A minibinder against a nuclear transport factor 2 family protein

The binder covers one face of a helix, together with neighboring strands and loops, on a nuclear transport factor 2 family protein from Variovorax. It is 63 residues long and meets this surface with its second and third helices. All structures and binding effects described here are computed predictions, not measurements.

Target sequence: MTSTSNDDLLAQVVFASTQAGEQIMRRDGTLPPLGIAFLGEAANFQVLNPLEEDGAKDLGGERLQERVHERLCAIAQQRDDVLAVSTVLYKRERGRIYVQVELPDEVLRPLAFAVARVNGVWTVSDSWMPLHHFVAAPVFAR

Starting binder: MSRVERIIEELIELADKLDKEGKSAVQIQKIMFSYVFDKKGIDDPEFAIYLVNKAFDLYREMQ

The two are predicted to dock like this:
Amino acid sequence: MTSTSNDDLLAQVVFASTQAGEQIMRRDGTLPPLGIAFLGEAANFQVLNPLEEDGAKDLGGERLQERVHERLCAIAQQRDDVLAVSTVLYKRERGRIYVQVELPDEVLRPLAFAVARVNGVWTVSDSWMPLHHFVAAPVFAR
Amino acid sequence: MSRVERIIEELIELADKLDKEGKSAVQIQKIMFSYVFDKKGIDDPEFAIYLVNKAFDLYREMQ
């Protein structure tokens, strides 16, 4: 019955992750691996786009994801107020965006969202399916 | 009252309306985003997401 603070936090994290991904898709026509760190409260977040770093344009997707993971780990090591992190991955051949949310004490099952051009505009679905496997390495030390 | 404070109040009213219509948290948040991003002239996506998450937190505090 009780909507826990974790349920609200998760909804806000998923919303921010899919919306940030959708807007980058609309701007750029594609989406690199993204990391998002939520600091103190759900409204206070940092988006980590690895293509904004020097030399990153020559990297493949796996290397870009490794950079995202390194940056998220660094944030989690340097701060004690990280509420959650998410990793956002676009799978072009499947037409999906995966969102893997991690809380300090738990890595959650990733969610898969359909993404397609709808009337010429990249659109991420409101509905999702859980994945049976994790798609990013853990960030928080346990 | 600043423009940002007015937008947040409008978002809280919108969230209340949509919640009473039975929409899910994800639906409410996406509609709130469209409101600020498409209709209120907020063209920075990260700032729009900030406004939605801030208003959602305040709305839930009132419940």

Each variant is made from the incumbent, the best design so far, and compared with it. Mutated residues always belong to the binder, and the residues they touch belong to the target.

1. Problem: K30 forms a salt bridge with target D126 and hydrogen-bonds to the V124 backbone, while F56 rests against D8 and Q12. What do K30R and F56N do? Solution: The calculation strongly disfavors them, and no reliable pose emerges. Arginine keeps the charge, so losing the aromatic surface at 56 may be the larger cost.

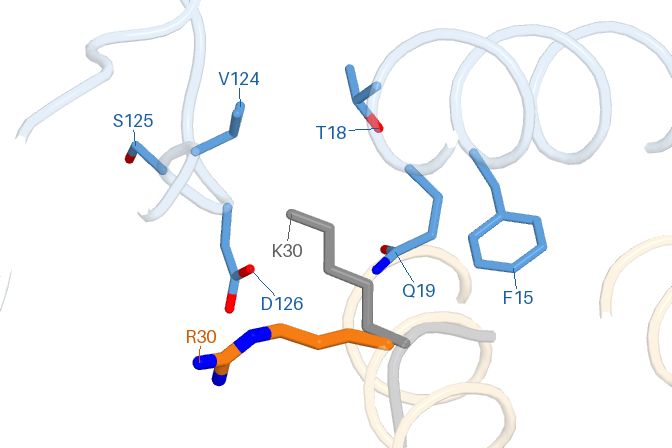
K30R, laid onto the earlier pose, near target V124, S125 and D126, with the old side chain gray, the new one orange and target residues blue. In every panel, a dashed line is a polar contact in that particular model; some don't hold up in repeat predictions, and the text doesn't count them.

2. Problem: A25 grazes target A11, and F33 lies against F15, Q19 and Q23. How do A25V and F33V fare? Solution: The variant is far less likely to bind, by the model, which cannot place it with confidence. Valine probably cannot span the helix surface that the phenylalanine ring covers.

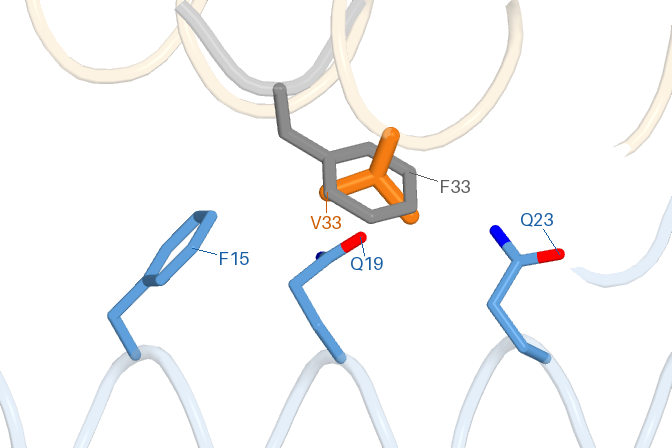
F33V with target F15, Q19 and Q23.

3. Problem: What follows from A25S, at the light contact with target A11, and F37W, where the ring meets Q23? Solution: Both together are predicted to be tolerated, without gain, so the incumbent stays. S25 brushes D8 and A11, and W37 only skims Q23, suggesting that these edge positions have some freedom.

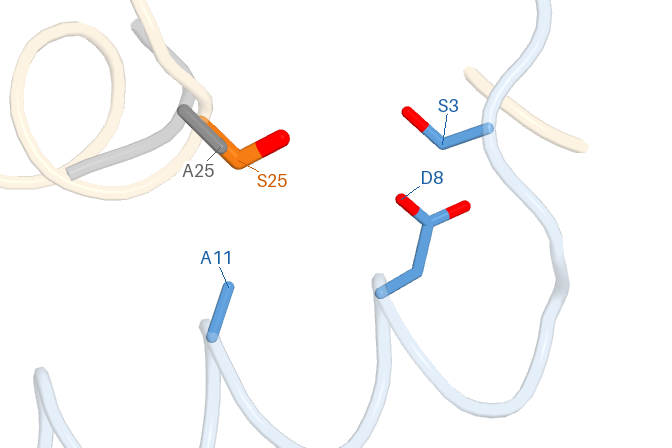
A25S with target S3, D8 and A11.

4. Problem: F37 touches target Q23, and R60 makes a salt bridge with D8. What about F37W with R60P? Solution: This pair is predicted to be very damaging, leaving no dependable pose. Since W37 was accepted in variant 3, proline is the likely cause: it removes the charge and tends to break helices.

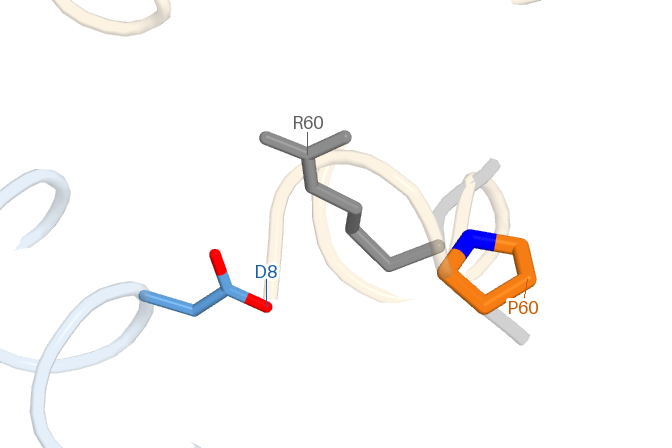
R60P, laid onto the earlier pose, with target D8.

5. Problem: Q29 lies on target Q12 and F15, and F33 on F15, Q19 and Q23. How does the interface respond to Q29N and F33H? Solution: They are predicted to destabilize the complex greatly. N29 loses Q12 and H33 loses Q23. Binder V26 gains contact with target F15, but binder I49 and V52 lose it, so the smaller side chains may disturb the packing around that ring.

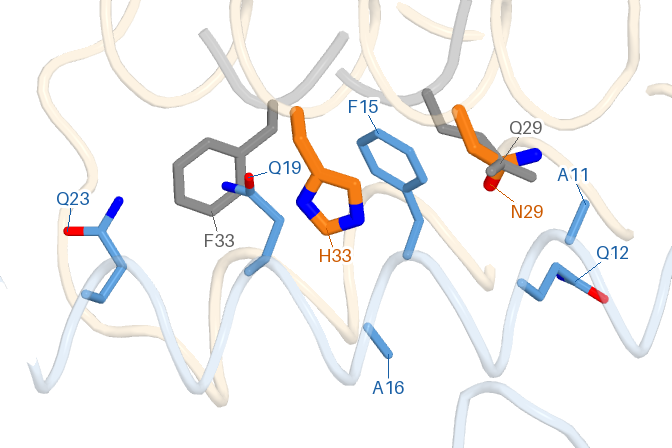
F33H and Q29N with target Q12, F15, Q19 and Q23.

6. Problem: I49 nestles among target F15, A16, Q19, A20 and F45, while D57 hydrogen-bonds to Q12 near the like charge of E41. What comes of I49L and D57F? Solution: The variant is heavily disfavored by the calculation and has no trustworthy pose. The pocket may need isoleucine's shape, or a ring may suit the polar surroundings of 57 poorly.

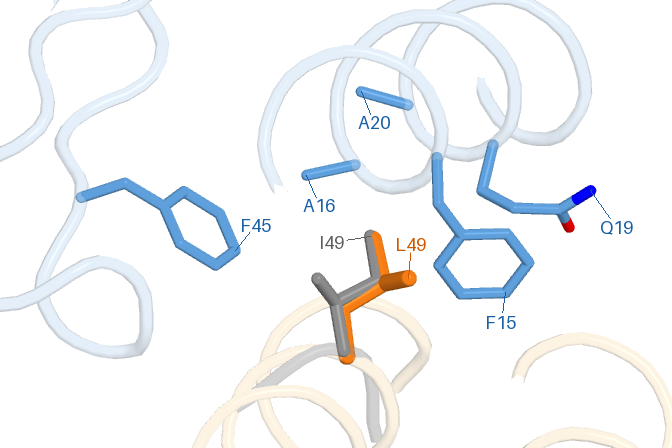
I49L with target F15, A16, Q19, A20 and F45.

7. Problem: N53 hydrogen-bonds to target Q12 and the A42 backbone and touches F15 and A43; K54 pairs with E41. What is the effect of N53S and K54M? Solution: By the model, binding becomes much less likely. Both new residues reach only A43, and binder F56 loses target D8. Removing the hydrogen bonds and salt bridge together probably loosens the hold on this loop.

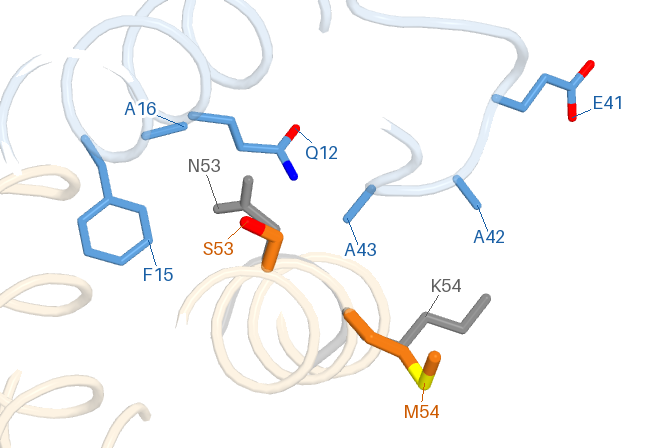
N53S and K54M with target Q12, E41, A42 and A43.

8. Problem: E46 sits against target F45 and V47, and F56 against D8 and Q12. Where do E46F and F56W lead? Solution: The calculation favors the pair, which becomes the incumbent. F46 packs against A20 and I24, and W56 against Q12. Replacing a charge with a ring plausibly suits the nonpolar patch at 46, though either mutation could supply the gain.

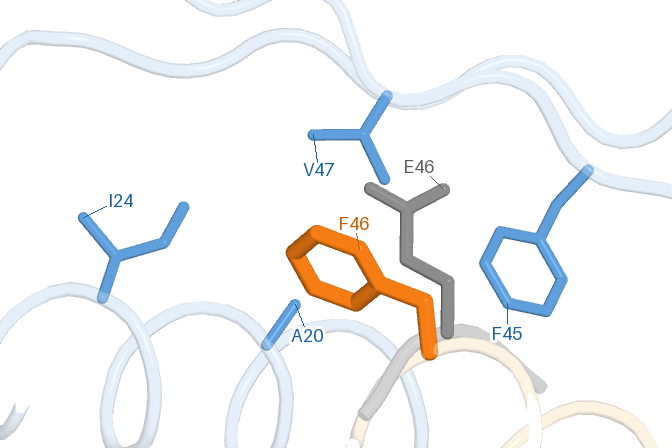
E46F with target A20, I24, F45 and V47.

9. Problem: Y50 leans on target A43, and N53 hydrogen-bonds to Q12 and A42. How do Y50F and N53L compare with the incumbent? Solution: They are predicted to destabilize the complex. F50 keeps A43, and L53 retains its neighbors and adds F45, but the hydrogen bonds disappear. Extra nonpolar contact apparently does not repay that loss.

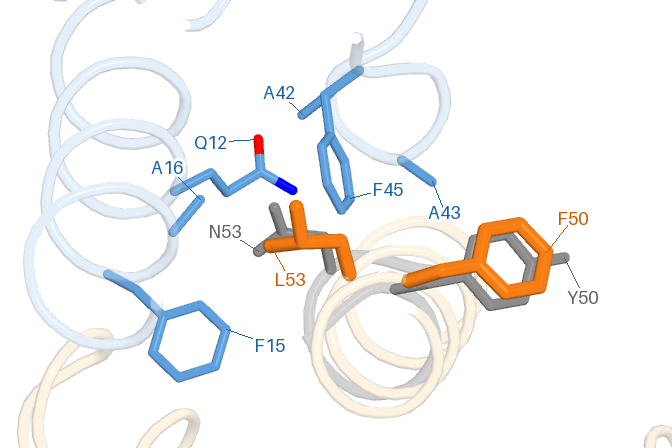
N53L and Y50F with target Q12, A42, A43 and F45.

10. Problem: I49 fills the space between the target helix and F45, and V52 touches F15. What happens with I49W and V52I? Solution: The prediction is severe damage, with no credible pose. Both side chains grow, and tryptophan in particular may overfill a snug site.

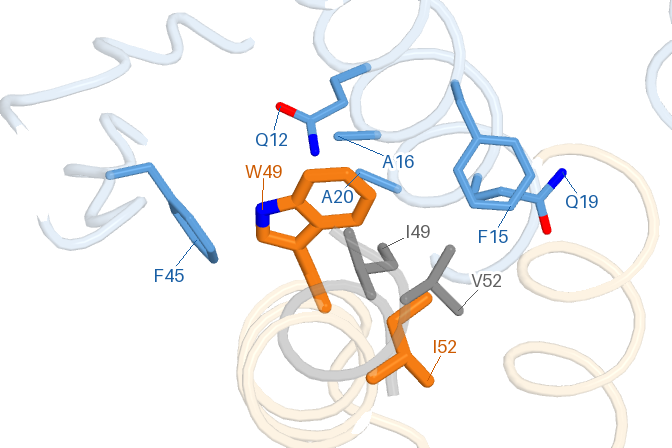
I49W and V52I with target F15, A16, Q19, A20 and F45.

11. Problem: F46 covers target A20 and I24, and K54 forms a salt bridge with E41. What do F46N and K54E bring? Solution: The model finds the variant far less likely to bind and settles on no firm pose. Asparagine presumably gives up nonpolar packing, while glutamate would put a negative charge beside E41.

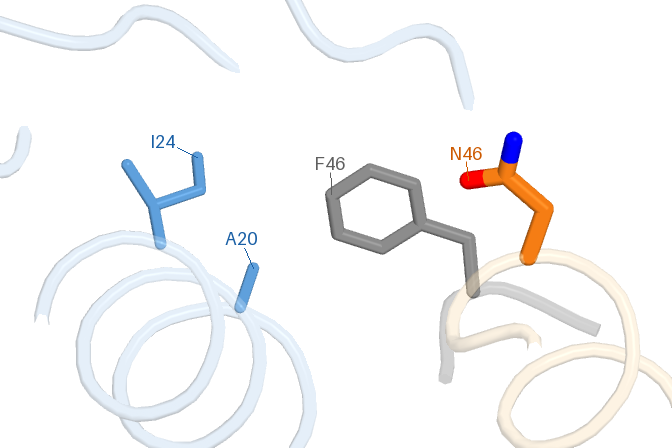
F46N, laid onto the earlier pose, with target A20 and I24.

12. Problem: With F46 on target A20 and I24, and Y50 on A43, how do F46V and Y50L perform? Solution: They are strongly disfavored by the calculation, and the pose is uncertain. Both sites stay hydrophobic, so reach or ring shape may matter, and valine is also a poorer helix former.

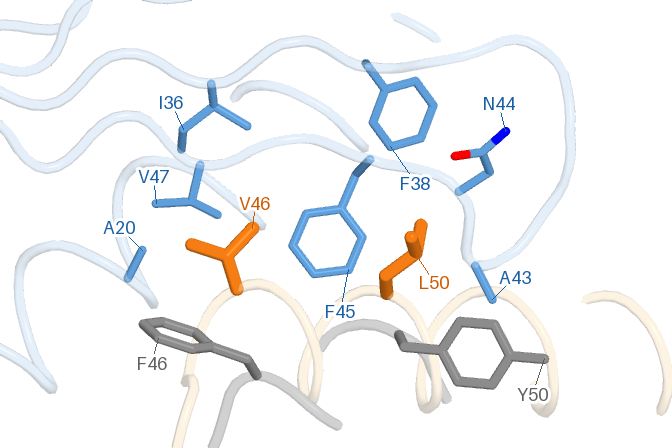
F46V and Y50L with target A20, A43, F45 and V47.

13. Problem: A25 lightly touches target A11, and V26 packs against it. What results from A25L and V26R? Solution: The pair is predicted to be advantageous and becomes the incumbent. L25 takes up the packing on A11, while R26 hydrogen-bonds to T18 and the backbones of S125 and D126. Binder Q29 trades Q12 for a hydrogen bond to the A11 backbone, and binder K30 and N53 lose F15. The new polar anchor probably helps, though leucine's share cannot be separated.

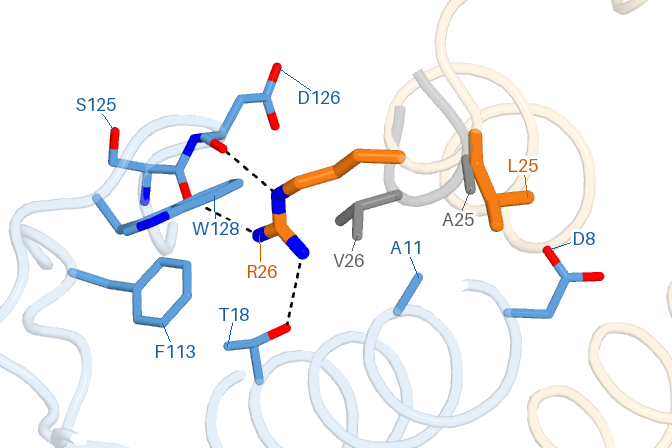
V26R and A25L with target A11, T18, S125 and D126.

14. Problem: Q29 bonds to the target's A11 backbone and touches F15; D57 bonds to Q12 near E41. What do Q29M and D57Q change? Solution: The calculation is about indifferent, and the incumbent stands. M29 packs against A11, Q12 and F15, while Q57 hydrogen-bonds to E41 instead of Q12. The gains and losses seem to balance.

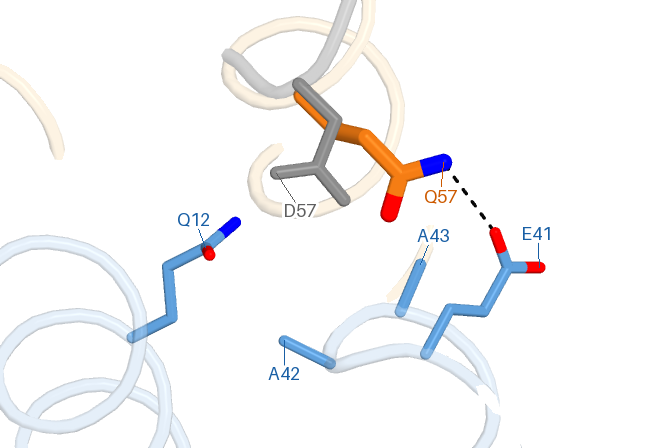
D57Q with target Q12, E41, A42 and A43.

15. Problem: F33 and V52 both contact target F15, and F33 also reaches Q19 and Q23. How do F33W and V52A turn out? Solution: They are predicted to destabilize the complex sharply, and no convincing pose remains. As smaller residues at 33 also accompanied large losses, that site may be fitted closely to phenylalanine.

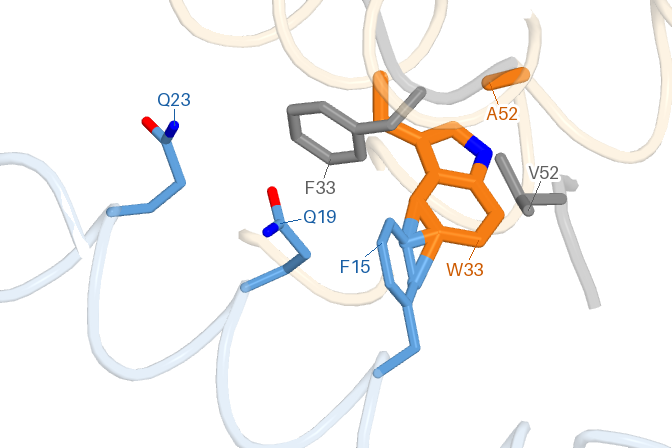
F33W and V52A with target F15, Q19 and Q23.

16. Problem: F37 meets target Q23, and V52 meets F15. What about F37Y with V52A? Solution: By the model, this variant is about as likely to bind as the incumbent, which stays. Y37 skims Q23, A52 still touches F15, and binder N53 regains that contact. This points to F33W as the main liability in variant 15.

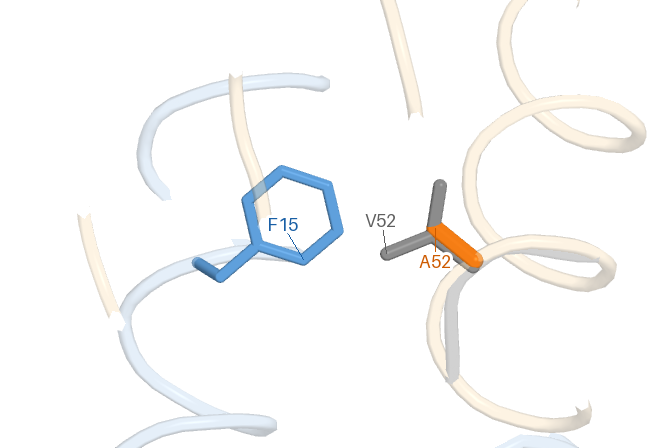
V52A with target F15.

17. Problem: Y50 rests on target A43, and R60 pairs with D8. What is the outcome of Y50F and R60K? Solution: They are predicted to be tolerated, but are not carried forward. F50 keeps A43, while K60 hardly reaches D8. The hydroxyl and this salt bridge both look dispensable, implicating N53L in variant 9 and helix disruption in variant 4.

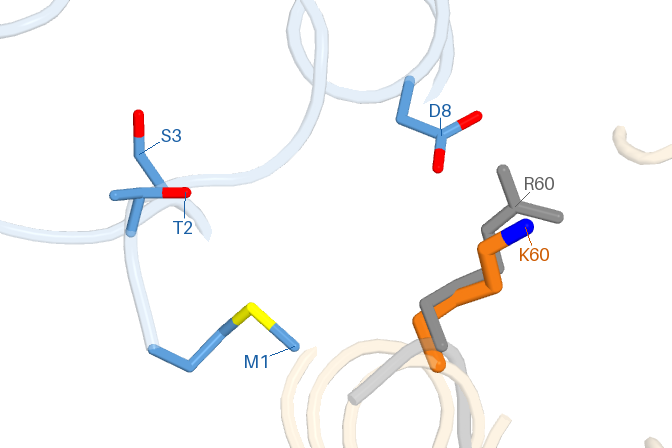
R60K with target M1, T2, S3 and D8.

18. Problem: Q29 contacts target A11 and F15, while I42 sits in a binder loop without steady target contact. What do Q29M and I42V do? Solution: Predicted stability is essentially unchanged, and the incumbent remains. M29 again lies on A11, Q12 and F15, and V42 stays clear of the target. Methionine's packing apparently offsets the lost hydrogen bond.

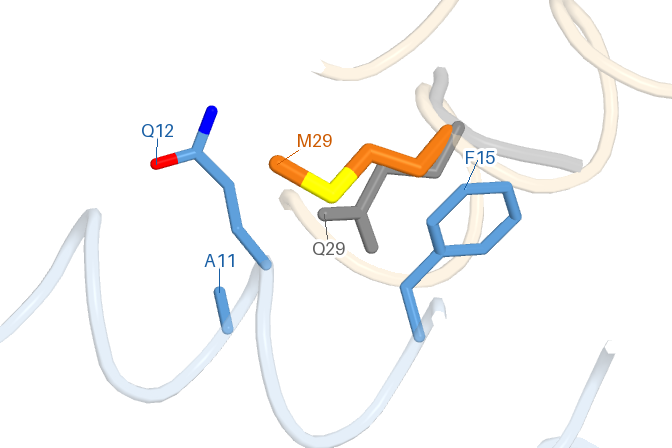
Q29M with target A11, Q12 and F15.

The best design overall is variant 13, carrying A25L, V26R, E46F and F56W. The calculation favors it greatly over the start and models its interface confidently.

Final binder: MSRVERIIEELIELADKLDKEGKSLRQIQKIMFSYVFDKKGIDDPFFAIYLVNKAWDLYREMQ

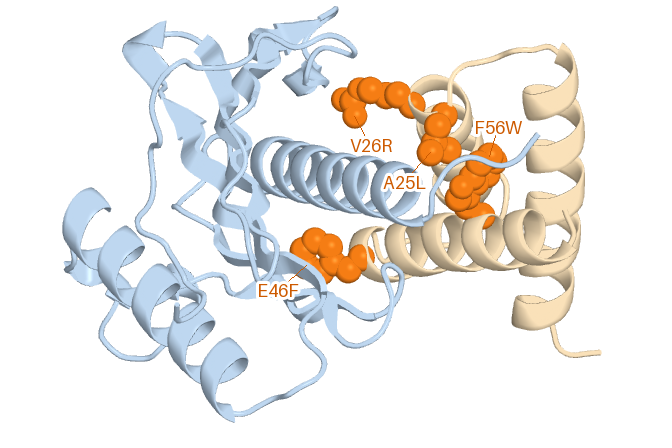
The final complex, target pale blue and binder pale orange, with side chains that differ from the start as orange spheres.

What does this target want from a binder? The predictions favor a nonpolar core with polar anchors around it, although paired mutations leave individual contributions uncertain. The core uses binder F33 and I49 around target F15 and Q19, F46 on A20 and I24, and an aromatic ring at 50 on A43. Binder L25 covers A11, and W56 hydrogen-bonds to D8 in the final model.

For anchors, the predictions favor binder R26 reaching target T18 and the S125–D126 backbone, K30 opposite D126, N53 bonding to Q12 and A42, and K54 opposite E41. There is more latitude at binder positions 29 (glutamine or methionine), 37 (aromatic), 52 (valine or alanine), 57 (aspartate or glutamine) and 60 (arginine or lysine). The predictions argue against resizing 33, reshaping 49, putting small residues at 46 or 56, removing the hydrogen bonds at 53, dropping the positive charge at 54, and placing proline at 60.